Designing a nanobody against a helix-turn-helix transcriptional regulator from Pseudomonadota

Target sequence: MMTKSKQYIAGQIGRCIAKRRLAANLTQDQVAESLGIGYEAVSRMERGVTIPTIIRLAELADIFGCGIQELIIESSTRADDQSEQIRSMLAQLSKDDRKIILDTVETLYLRLKSP

Starting nanobody, numbered sequentially along the chain: QVQLVESGGGLVQAGGSLRLSCAASGNIDDLSAVGWYRQTPGSQRELVATIVMDRDDDAGNTNYVDSVKGRFTISGDNAKNTVYLQMSSLKPEDTAVYYCNLMNALSTSSGEGNYWGQGTQVTVSS

Predicted starting complex, target first:
């Protein structure tokens, strides 16, 4: 697992907060009102400018009706399913054959990423 | 500024199906929530279904009110900035004006980034 910068971690938490707020169908103003703070404080957390305390994350999790881990670890249902499919296929291959697949995927990714 | 255009409403017999569309245009964030609400005269708007739209991920969290679970399906198409509500096994109590709502994630102002369509009538006859 790679070491992540403080800025990257703050951005990840902010995206998780925004996603869970949207999933709960709440505006930033509604979350701010529930927490007794200004909407700009909510906006700063979601943009990764500030890192919320653990207590603040627990409060947010309660407001959103989710677990606190869902505000720290970014996940995607479709991408997670696709990643599991790929992992299952790789597990059935030799080390040398896995390398071929990884190199091919990287080549395709780089090509598709750039117009 | 975001504009929402609902379509697909109409008159249908009980047990029938309709598909509502909500096409969005304007300054839509990479992350947003789109939902369908419905309202009968004299009542407040009721949430029906929502989906989180993410430009980088085709899978979105969906939520449904209990009365429509198993009958309605919400889905999104990022390429068209459009969200659909597939309504099946329609009942007379589903009769309402259906409104599309879009909430952008990265609003810089209180209350901004929350948009509504003008609504489309769905009428289910017995």
């Amino acid at each position: 697992m790679m070491t992540k910068s403080k800025q990257y971690i703050a951005g990840q938490i902010g995206r998780c907060i925004a996603k869970r707020r949207l999933a709960a169908n709440l505006t930033q103003d509604q979350v701010a009102e529930s927490l007794g703070i200004g909407y700009e404080a909510v906006s700063r957390m979601e943009r990764g400018v500030t890192i919320p305390t653990i207590i603040r994350l627990a409060e947010l999790a309660d407001i959103f009706g989710c677990g606190i881990q869902e505000l720290i670890i970014e996940s995607s249902t479709r991408a997670d399913d696709q990643s599991e499919q790929i992992r299952s296929m790789l597990a059935q291959l030799s080390k040398d054959d896995r390398k071929i697949i990884l190199d091919t995927v990287e080549t395709l990714y780089l090509r598709l990423k750039s117009p | 500024q975001v504009q929402l255009v609902e379509s697909g409403g109409g008159l249908v017999q009980a047990g029938g199906s309709l598909r509502l569309s909500c096409a969005a245009s304007g300054n839509i964030d990479d992350l947003s929530a789109v939902g369908w609400y419905r309202q009968t005269p004299g009542s407040q708007r009721e949430l029906v279904a929502t989906i989180v739209m993410d430009r980088d991920d085709d899978a979105g969290n969906t939520n449904y009110v209990d009365s429509v679970k198993g009958r309605f399906t919400i889905s999104g198409d990022n390429a068209k900035n459009t969200v659909y509500l597939q309504m099946s096994s329609l009942k007379p109590e589903d009769t309402a004006v259906y409104y599309c709502n879009l909430m952008n994630a990265l609003s810089t102002s209180s209350g901004e980034g929350n948009y509504w369509g003008q609504g489309t009538q769905v009428t289910v006859s017995s």

Every structure, gain, loss and tie described here is computed rather than measured.

Q: The binder's Ser32, in CDR1, only grazes the target's Leu22. With Ser32 to Leu, does predicted binding retain, exceed or fall short of the starting level?

A: It falls far short. The variant has no reliable placement on the target, perhaps because a larger side chain crowds the loop. The starting design remains the parent, the best so far, on which the next step builds.

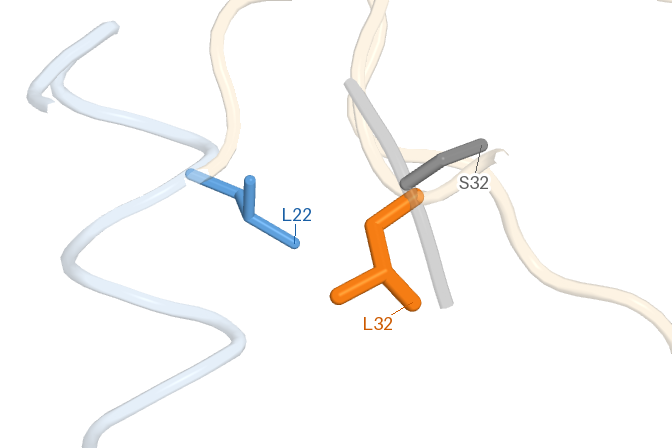
Ser32 to Leu near the target's Leu22, overlaid on the parent's pose, with the old side chain gray, the new one orange and target residues blue. Each close-up shows one of several predicted models, with close polar atoms joined by dashes; the discussion ignores those that don't recur across predictions.

Q: The binder's Ala105, in CDR3, rests against the target's Leu22 and makes a backbone hydrogen bond to its Arg21. What is the expected binding outcome of Ala105 to Arg?

A: Likely improved, and this becomes the parent. Arg105 keeps that bond, lies along the target's Arg15 and Ala18, and hydrogen-bonds to the backbone of its Glu46. The binder's Asp30 also gains a salt bridge with Arg15. The longer reach seems to outweigh the like charge of Arg15 and a few lost contacts.

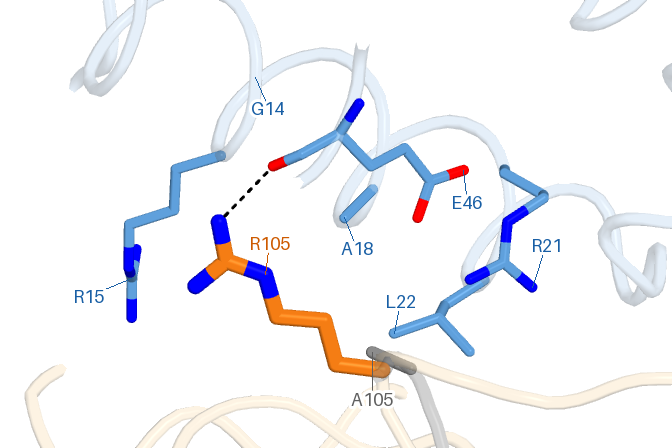
Ala105 to Arg among the target's Arg15, Ala18, Arg21, Leu22 and Glu46.

Q: The binder's Asp30, in CDR1, now pairs with the target's Arg15. Would you expect Asp30 to Glu to destabilise the complex?

A: No, predicted stability stays about the same, and the parent keeps Asp30. Glu30 only brushes Arg15, so the salt bridge itself appears dispensable, at least while the negative charge remains.

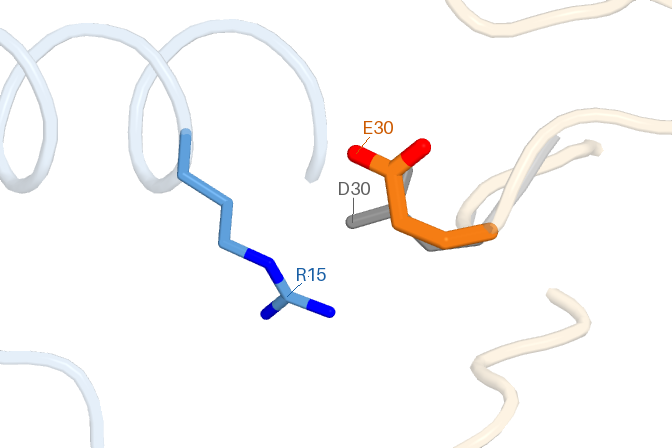
Asp30 to Glu beside the target's Arg15.

Q: Next to that same Asp30, the binder's Leu31 leans on the target's Arg15 and Lys19. Is Asp30 to Ile with Leu31 to Ala predicted to be better, worse or a tie?

A: Far worse, with no dependable bound structure, so both are dropped. The pair removes a complementary charge and a nonpolar contact from a basic helix, and either loss could be responsible.

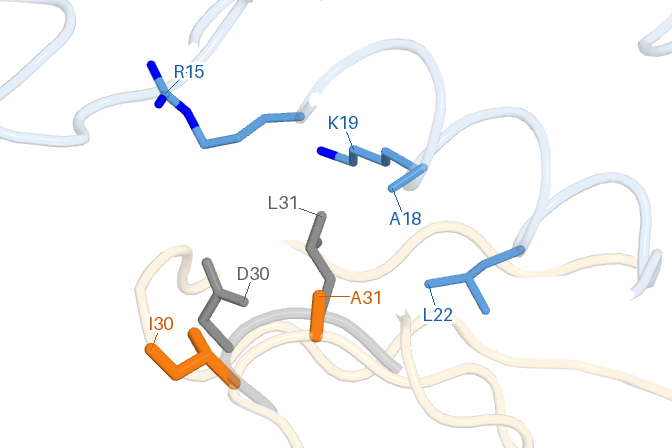
Asp30 to Ile and Leu31 to Ala facing the target's Arg15, Ala18, Lys19 and Leu22.

Q: The binder's Met103, in CDR3, nestles against the target's Leu22, Asn25, Leu26 and Thr27, while the binder's Ser32 skims Leu22. How does Ser32 to Leu with Met103 to Phe compare with the parent in predicted binding?

A: It falls far short and is set aside. No convincing complex emerges. Leu32 already did this alone in the starting design, so the step says little about Phe103.

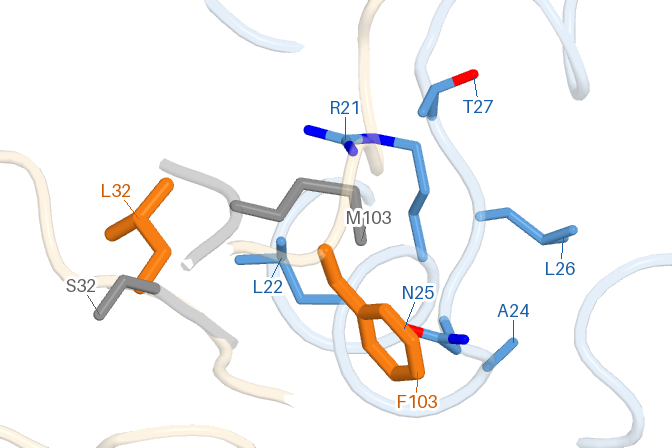
Ser32 to Leu and Met103 to Phe, overlaid on the parent's pose near the target's Leu22, Asn25, Leu26 and Thr27.

Q: The binder's Ala33, in CDR1, touches the target's Leu22, and the binder's Arg105 reaches the target's Arg15, Ala18, Arg21 and Glu46. What is expected of binding after Ala33 to Leu with Arg105 to Ile?

A: Likely much impaired, and the parent stands. The variant's position on the target is uncertain. Isoleucine cannot make arginine's side-chain hydrogen bonds, but this step cannot separate the two edits.

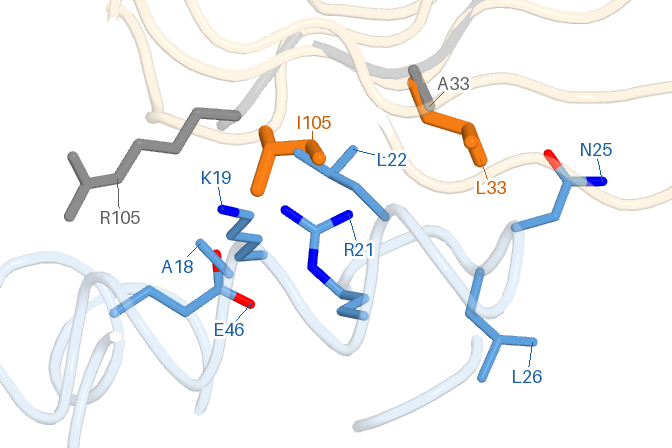
Ala33 to Leu and Arg105 to Ile, overlaid on the parent's pose near the target's Ala18, Arg21, Leu22, Asn25 and Glu46.

Q: The binder's Asp54, in CDR2, forms salt bridges with the target's Arg15 and Lys19 but lies near its like-charged Glu74. Would you expect Asp54 to Tyr to destabilise the complex?

A: Yes, the predicted loss is large, so Asp54 stays. Tyr54 hydrogen-bonds to Glu74 but gives up both salt bridges. The binder's Asp30 also loses Arg15, and its framework Tyr37 loses a hydrogen bond to the target's Asn25. Pairing with the two basic residues probably matters much more than relieving one repulsion.

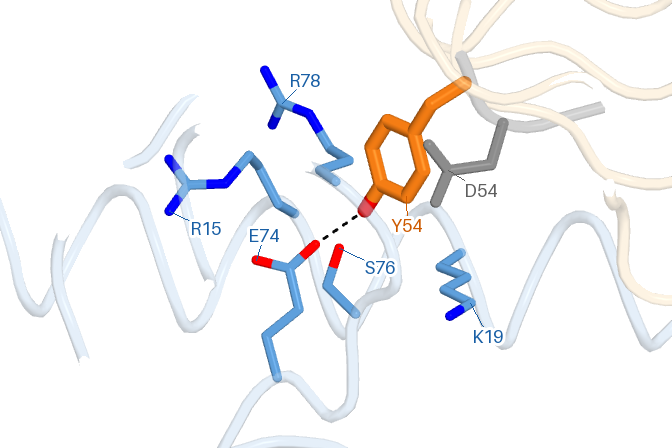
Asp54 to Tyr among the target's Arg15, Lys19, Glu74 and Arg78.

Q: The binder's Ser110, in CDR3, has only slight contact with the target's Asp29. Is the prediction for Ser110 to Gly better, worse or a tie?

A: A tie, and Ser110 is kept. Glycine makes similarly faint contact, suggesting that the serine hydroxyl contributes little in this parent.

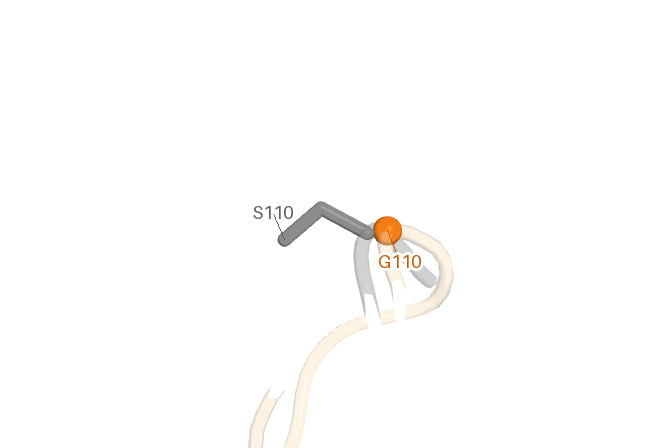
Ser110 to Gly, with no target residue near enough to draw.

Q: The binder's Ala33 meets the target's Leu22, and its Leu106, in CDR3, lies against the target's Arg47. Does Ala33 to Leu with Leu106 to His retain, exceed or fall short of the parent's predicted binding?

A: It exceeds it, and both edits carry forward. Leu33 covers the target's Asn25 as well as Leu22, while His106 only grazes its Gln28 and Arg47. The binder's Leu31, Val52 and Ser109 also gain contacts. Fuller packing around Leu22 is a plausible reason, though neither edit is tested alone.

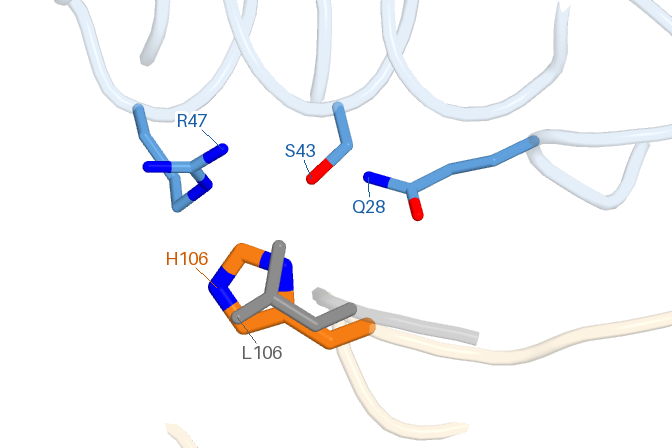
Leu106 to His near the target's Gln28, Ser43 and Arg47.

Q: In the binder's CDR3, Thr108 sits against the target's Asp29 and Tyr39, and Ser110 is just within reach of Asp29. What binding outcome is expected from Thr108 to Ser with Ser110 to Asp?

A: Likely comparable, so neither is adopted. Ser108 makes a backbone hydrogen bond to Tyr39, and Asp110 has no lasting target contact. The binder's Ser107 and Ser109 each lose a hydrogen bond, so the contacts do not readily explain the tie.

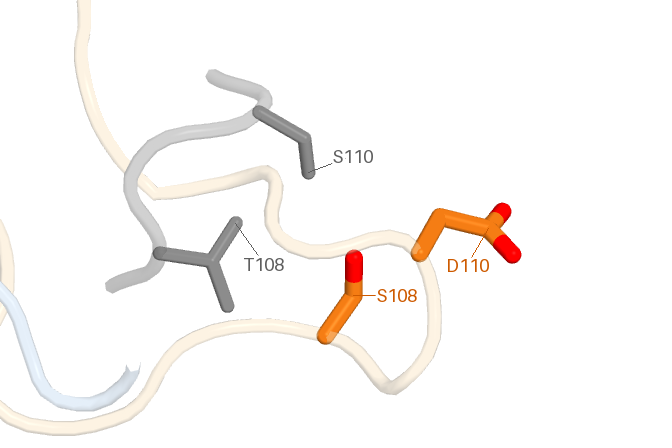
Thr108 to Ser and Ser110 to Asp, with the parent overlaid on the new pose and no target residue close enough to show.

Q: The binder's Ser109, in CDR3, hydrogen-bonds to the target's Thr27 and, through backbone, to its Asp29. Would you expect Ser109 to Gly to destabilise the complex?

A: Yes, the complex is likely destabilised, and Ser109 stays. The Asp29 bond survives, but the Thr27 bond goes, as does the backbone pairing of the binder's Ser107 with the target's Gln28. Losing the hydroxyl and loosening the loop may both contribute.

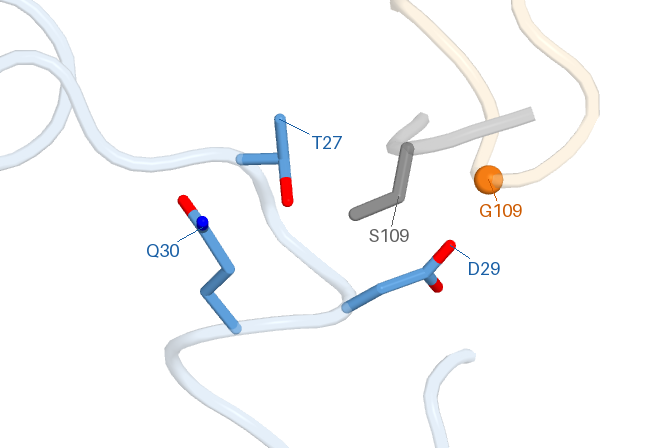
Ser109 to Gly beside the target's Thr27, Asp29 and Gln30.

Q: The binder's Thr108 still rests on the target's Asp29 and Tyr39. Is Thr108 to Pro predicted to be better, worse or a tie?

A: Better, making this the parent. Pro108 lies against Tyr39 and forms a backbone-to-backbone hydrogen bond with Asp29. The binder's Ser107 gains a bond to the target's Arg21, although its Ser109 loses both of its bonds to the target. Proline restricts the backbone and may hold the loop in a shape that suits this surface.

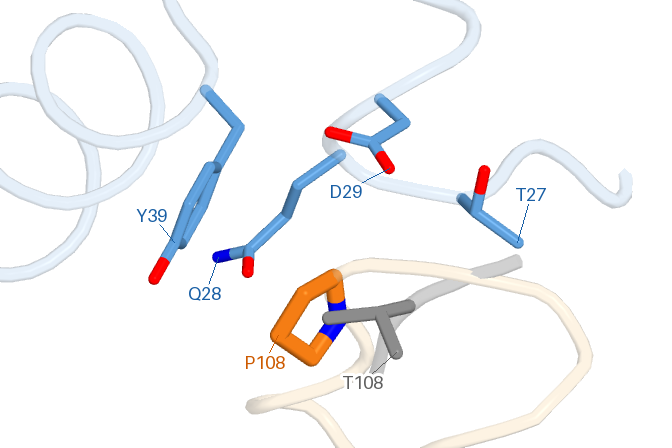
Thr108 to Pro among the target's Thr27, Gln28, Asp29 and Tyr39.

Q: The binder's Asp30 bridges to the target's Arg15, and its Pro108 engages the target's Asp29 and Tyr39. Where does Asp30 to Leu with Pro108 to Gly leave predicted binding relative to the parent?

A: Far short of it, with no trustworthy docking arrangement, and both are discarded. CDR1 loses a charge while CDR3 loses rigidity, and their shares of the damage are unknown.

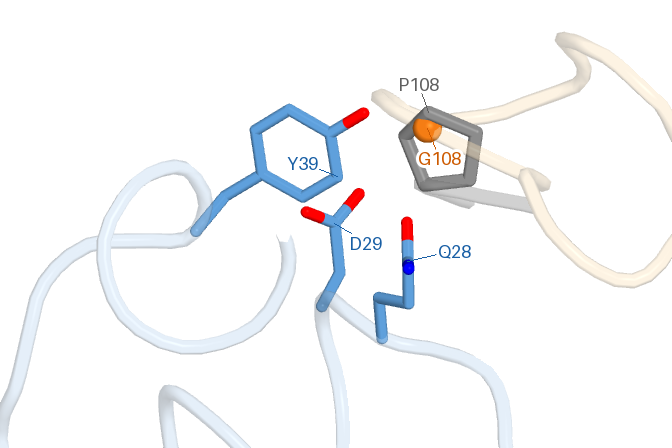
Pro108 to Gly near the target's Gln28, Asp29 and Tyr39.

Q: The binder's Pro108 touches the target's Tyr39 and bonds to the backbone of its Asp29. What is the expected binding outcome of Pro108 to Val?

A: Likely impaired, so proline remains. Val108 keeps both interactions and adds a backbone bond with the target's Gln28. The contacts therefore do not explain the decline, which may reflect a less constrained loop.

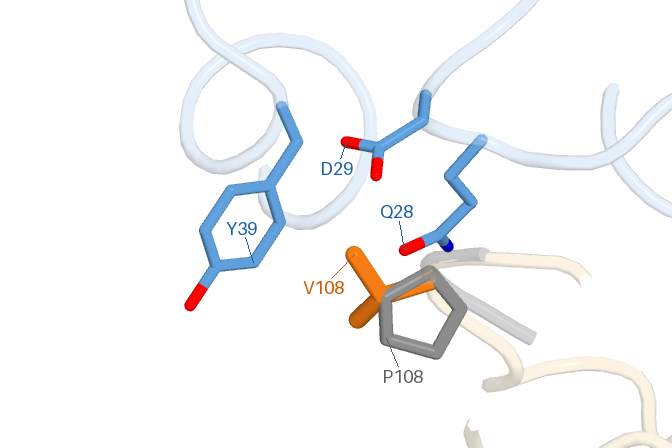
Pro108 to Val beside the target's Gln28, Asp29 and Tyr39.

Q: The binder's Arg105 lies along the target's Arg15 and Ala18 and hydrogen-bonds with its Arg21 and Glu46. Would you expect Arg105 to Ile alone to destabilise the complex?

A: Yes, severely in the prediction, and Arg105 is retained. No credible bound arrangement is found. This edit could thus account for the earlier loss when it was paired with Leu33. Even alanine allowed a complex in the starting design, so isoleucine's branched shape may fit poorly, besides lacking the reach to Glu46.

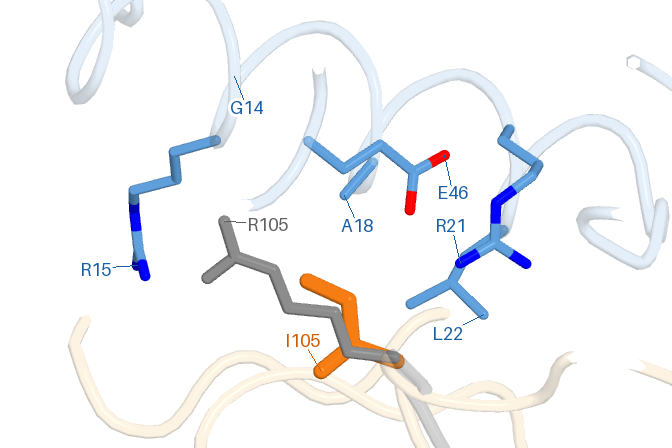
Arg105 to Ile among the target's Arg15, Ala18, Arg21, Leu22 and Glu46.

Q: The binder's Ser32 remains in light contact with the target's Leu22. Is the prediction for Ser32 to Tyr better, worse or a tie?

A: Far worse, and Ser32 stays. Tyr32 hydrogen-bonds to the target's Gln28 and Glu46 and leans on its Arg47, but the nanobody now sits differently. Together with the leucine result, this suggests that the parent's binding arrangement cannot accommodate bulk here.

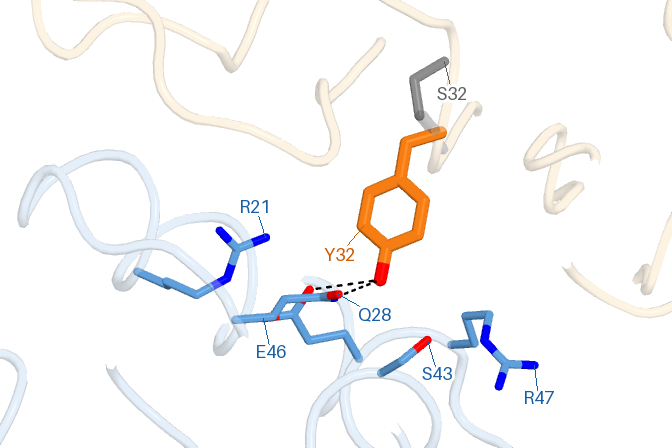
Ser32 to Tyr near the target's Gln28, Glu46 and Arg47, with the parent overlaid on the new pose.

Q: The binder's Asp57, in CDR2, salt-bridges to the target's Lys19 and bonds to its Thr77 backbone, while the binder's Pro108 meets the target's Asp29 and Tyr39. Does Asp57 to Ser with Pro108 to Tyr retain, exceed or fall short of the parent's predicted binding?

A: It falls short, and neither is kept. Ser57 makes no persistent target contact. Tyr108 preserves proline's contacts and also touches the target's Gln28. The lost charge pair, the lost ring constraint or both may be responsible.

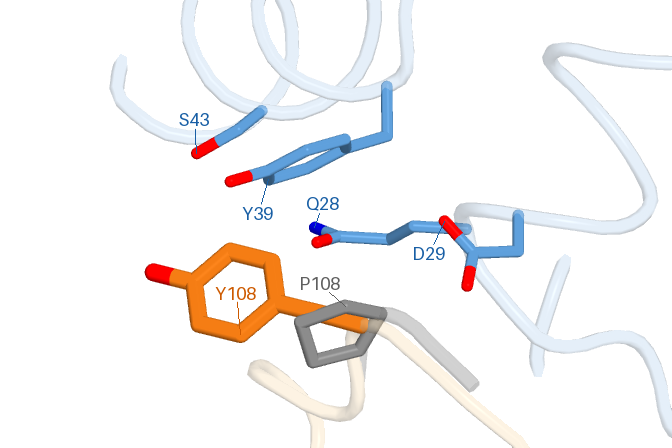
Pro108 to Tyr among the target's Gln28, Asp29, Tyr39 and Ser43.

Q: With the binder's Pro108 still against the target's Tyr39 and bonded to its Asp29, what is expected of binding after Pro108 to Ser?

A: Likely impaired, and the parent is unchanged. Ser108 scarcely reaches Tyr39 and lacks the Asp29 bond, and the binder's Ser107 lets go of the target's Arg21. This again fits proline setting the shape of the loop.

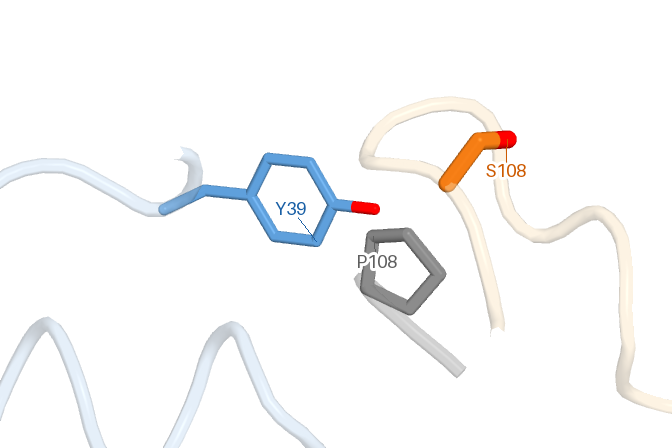
Pro108 to Ser beside the target's Tyr39, with the parent overlaid on the new pose.

The best design overall carries Ala33 to Leu, Ala105 to Arg, Leu106 to His and Thr108 to Pro. It is predicted to bind far better than the start, with a confidently modelled interface.

Its sequence: QVQLVESGGGLVQAGGSLRLSCAASGNIDDLSLVGWYRQTPGSQRELVATIVMDRDDDAGNTNYVDSVKGRFTISGDNAKNTVYLQMSSLKPEDTAVYYCNLMNRHSPSSGEGNYWGQGTQVTVSS

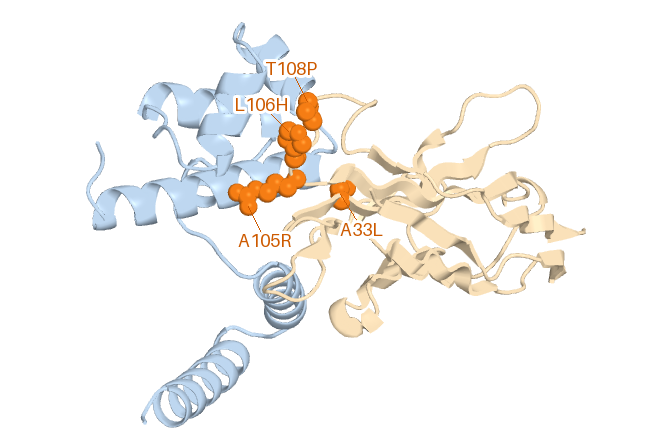
The whole final complex, with the target pale blue, the binder pale orange and side chains that differ from the start as orange spheres.

Q: What does this target want from a binder?

A: The predictions favor acidic side chains facing the target's Arg15, Lys19 and Arg78, supplied by the binder's Asp30, Asp54, Asp56, Asp57 and Asp58. The evidence is clearest for Asp54, and Glu serves about equally at position 30. Along the target's stretch from Ala18 to Thr27, the favored design places nonpolar Leu31, Leu33, Val52 and Met103, with Tyr37 hydrogen-bonding to the target's Asn25.

In CDR3, the predictions favor a long, hydrogen-bonding Arg105 that reaches the target's Glu46 backbone, and a rigid Pro108 against its Tyr39, flanked by serines. Binder position 110 appears tolerant. They disfavor bulk at binder position 32, Tyr at 54, Ile at 105, Gly at 109 and replacing Pro108, even when the substitute makes extra contacts.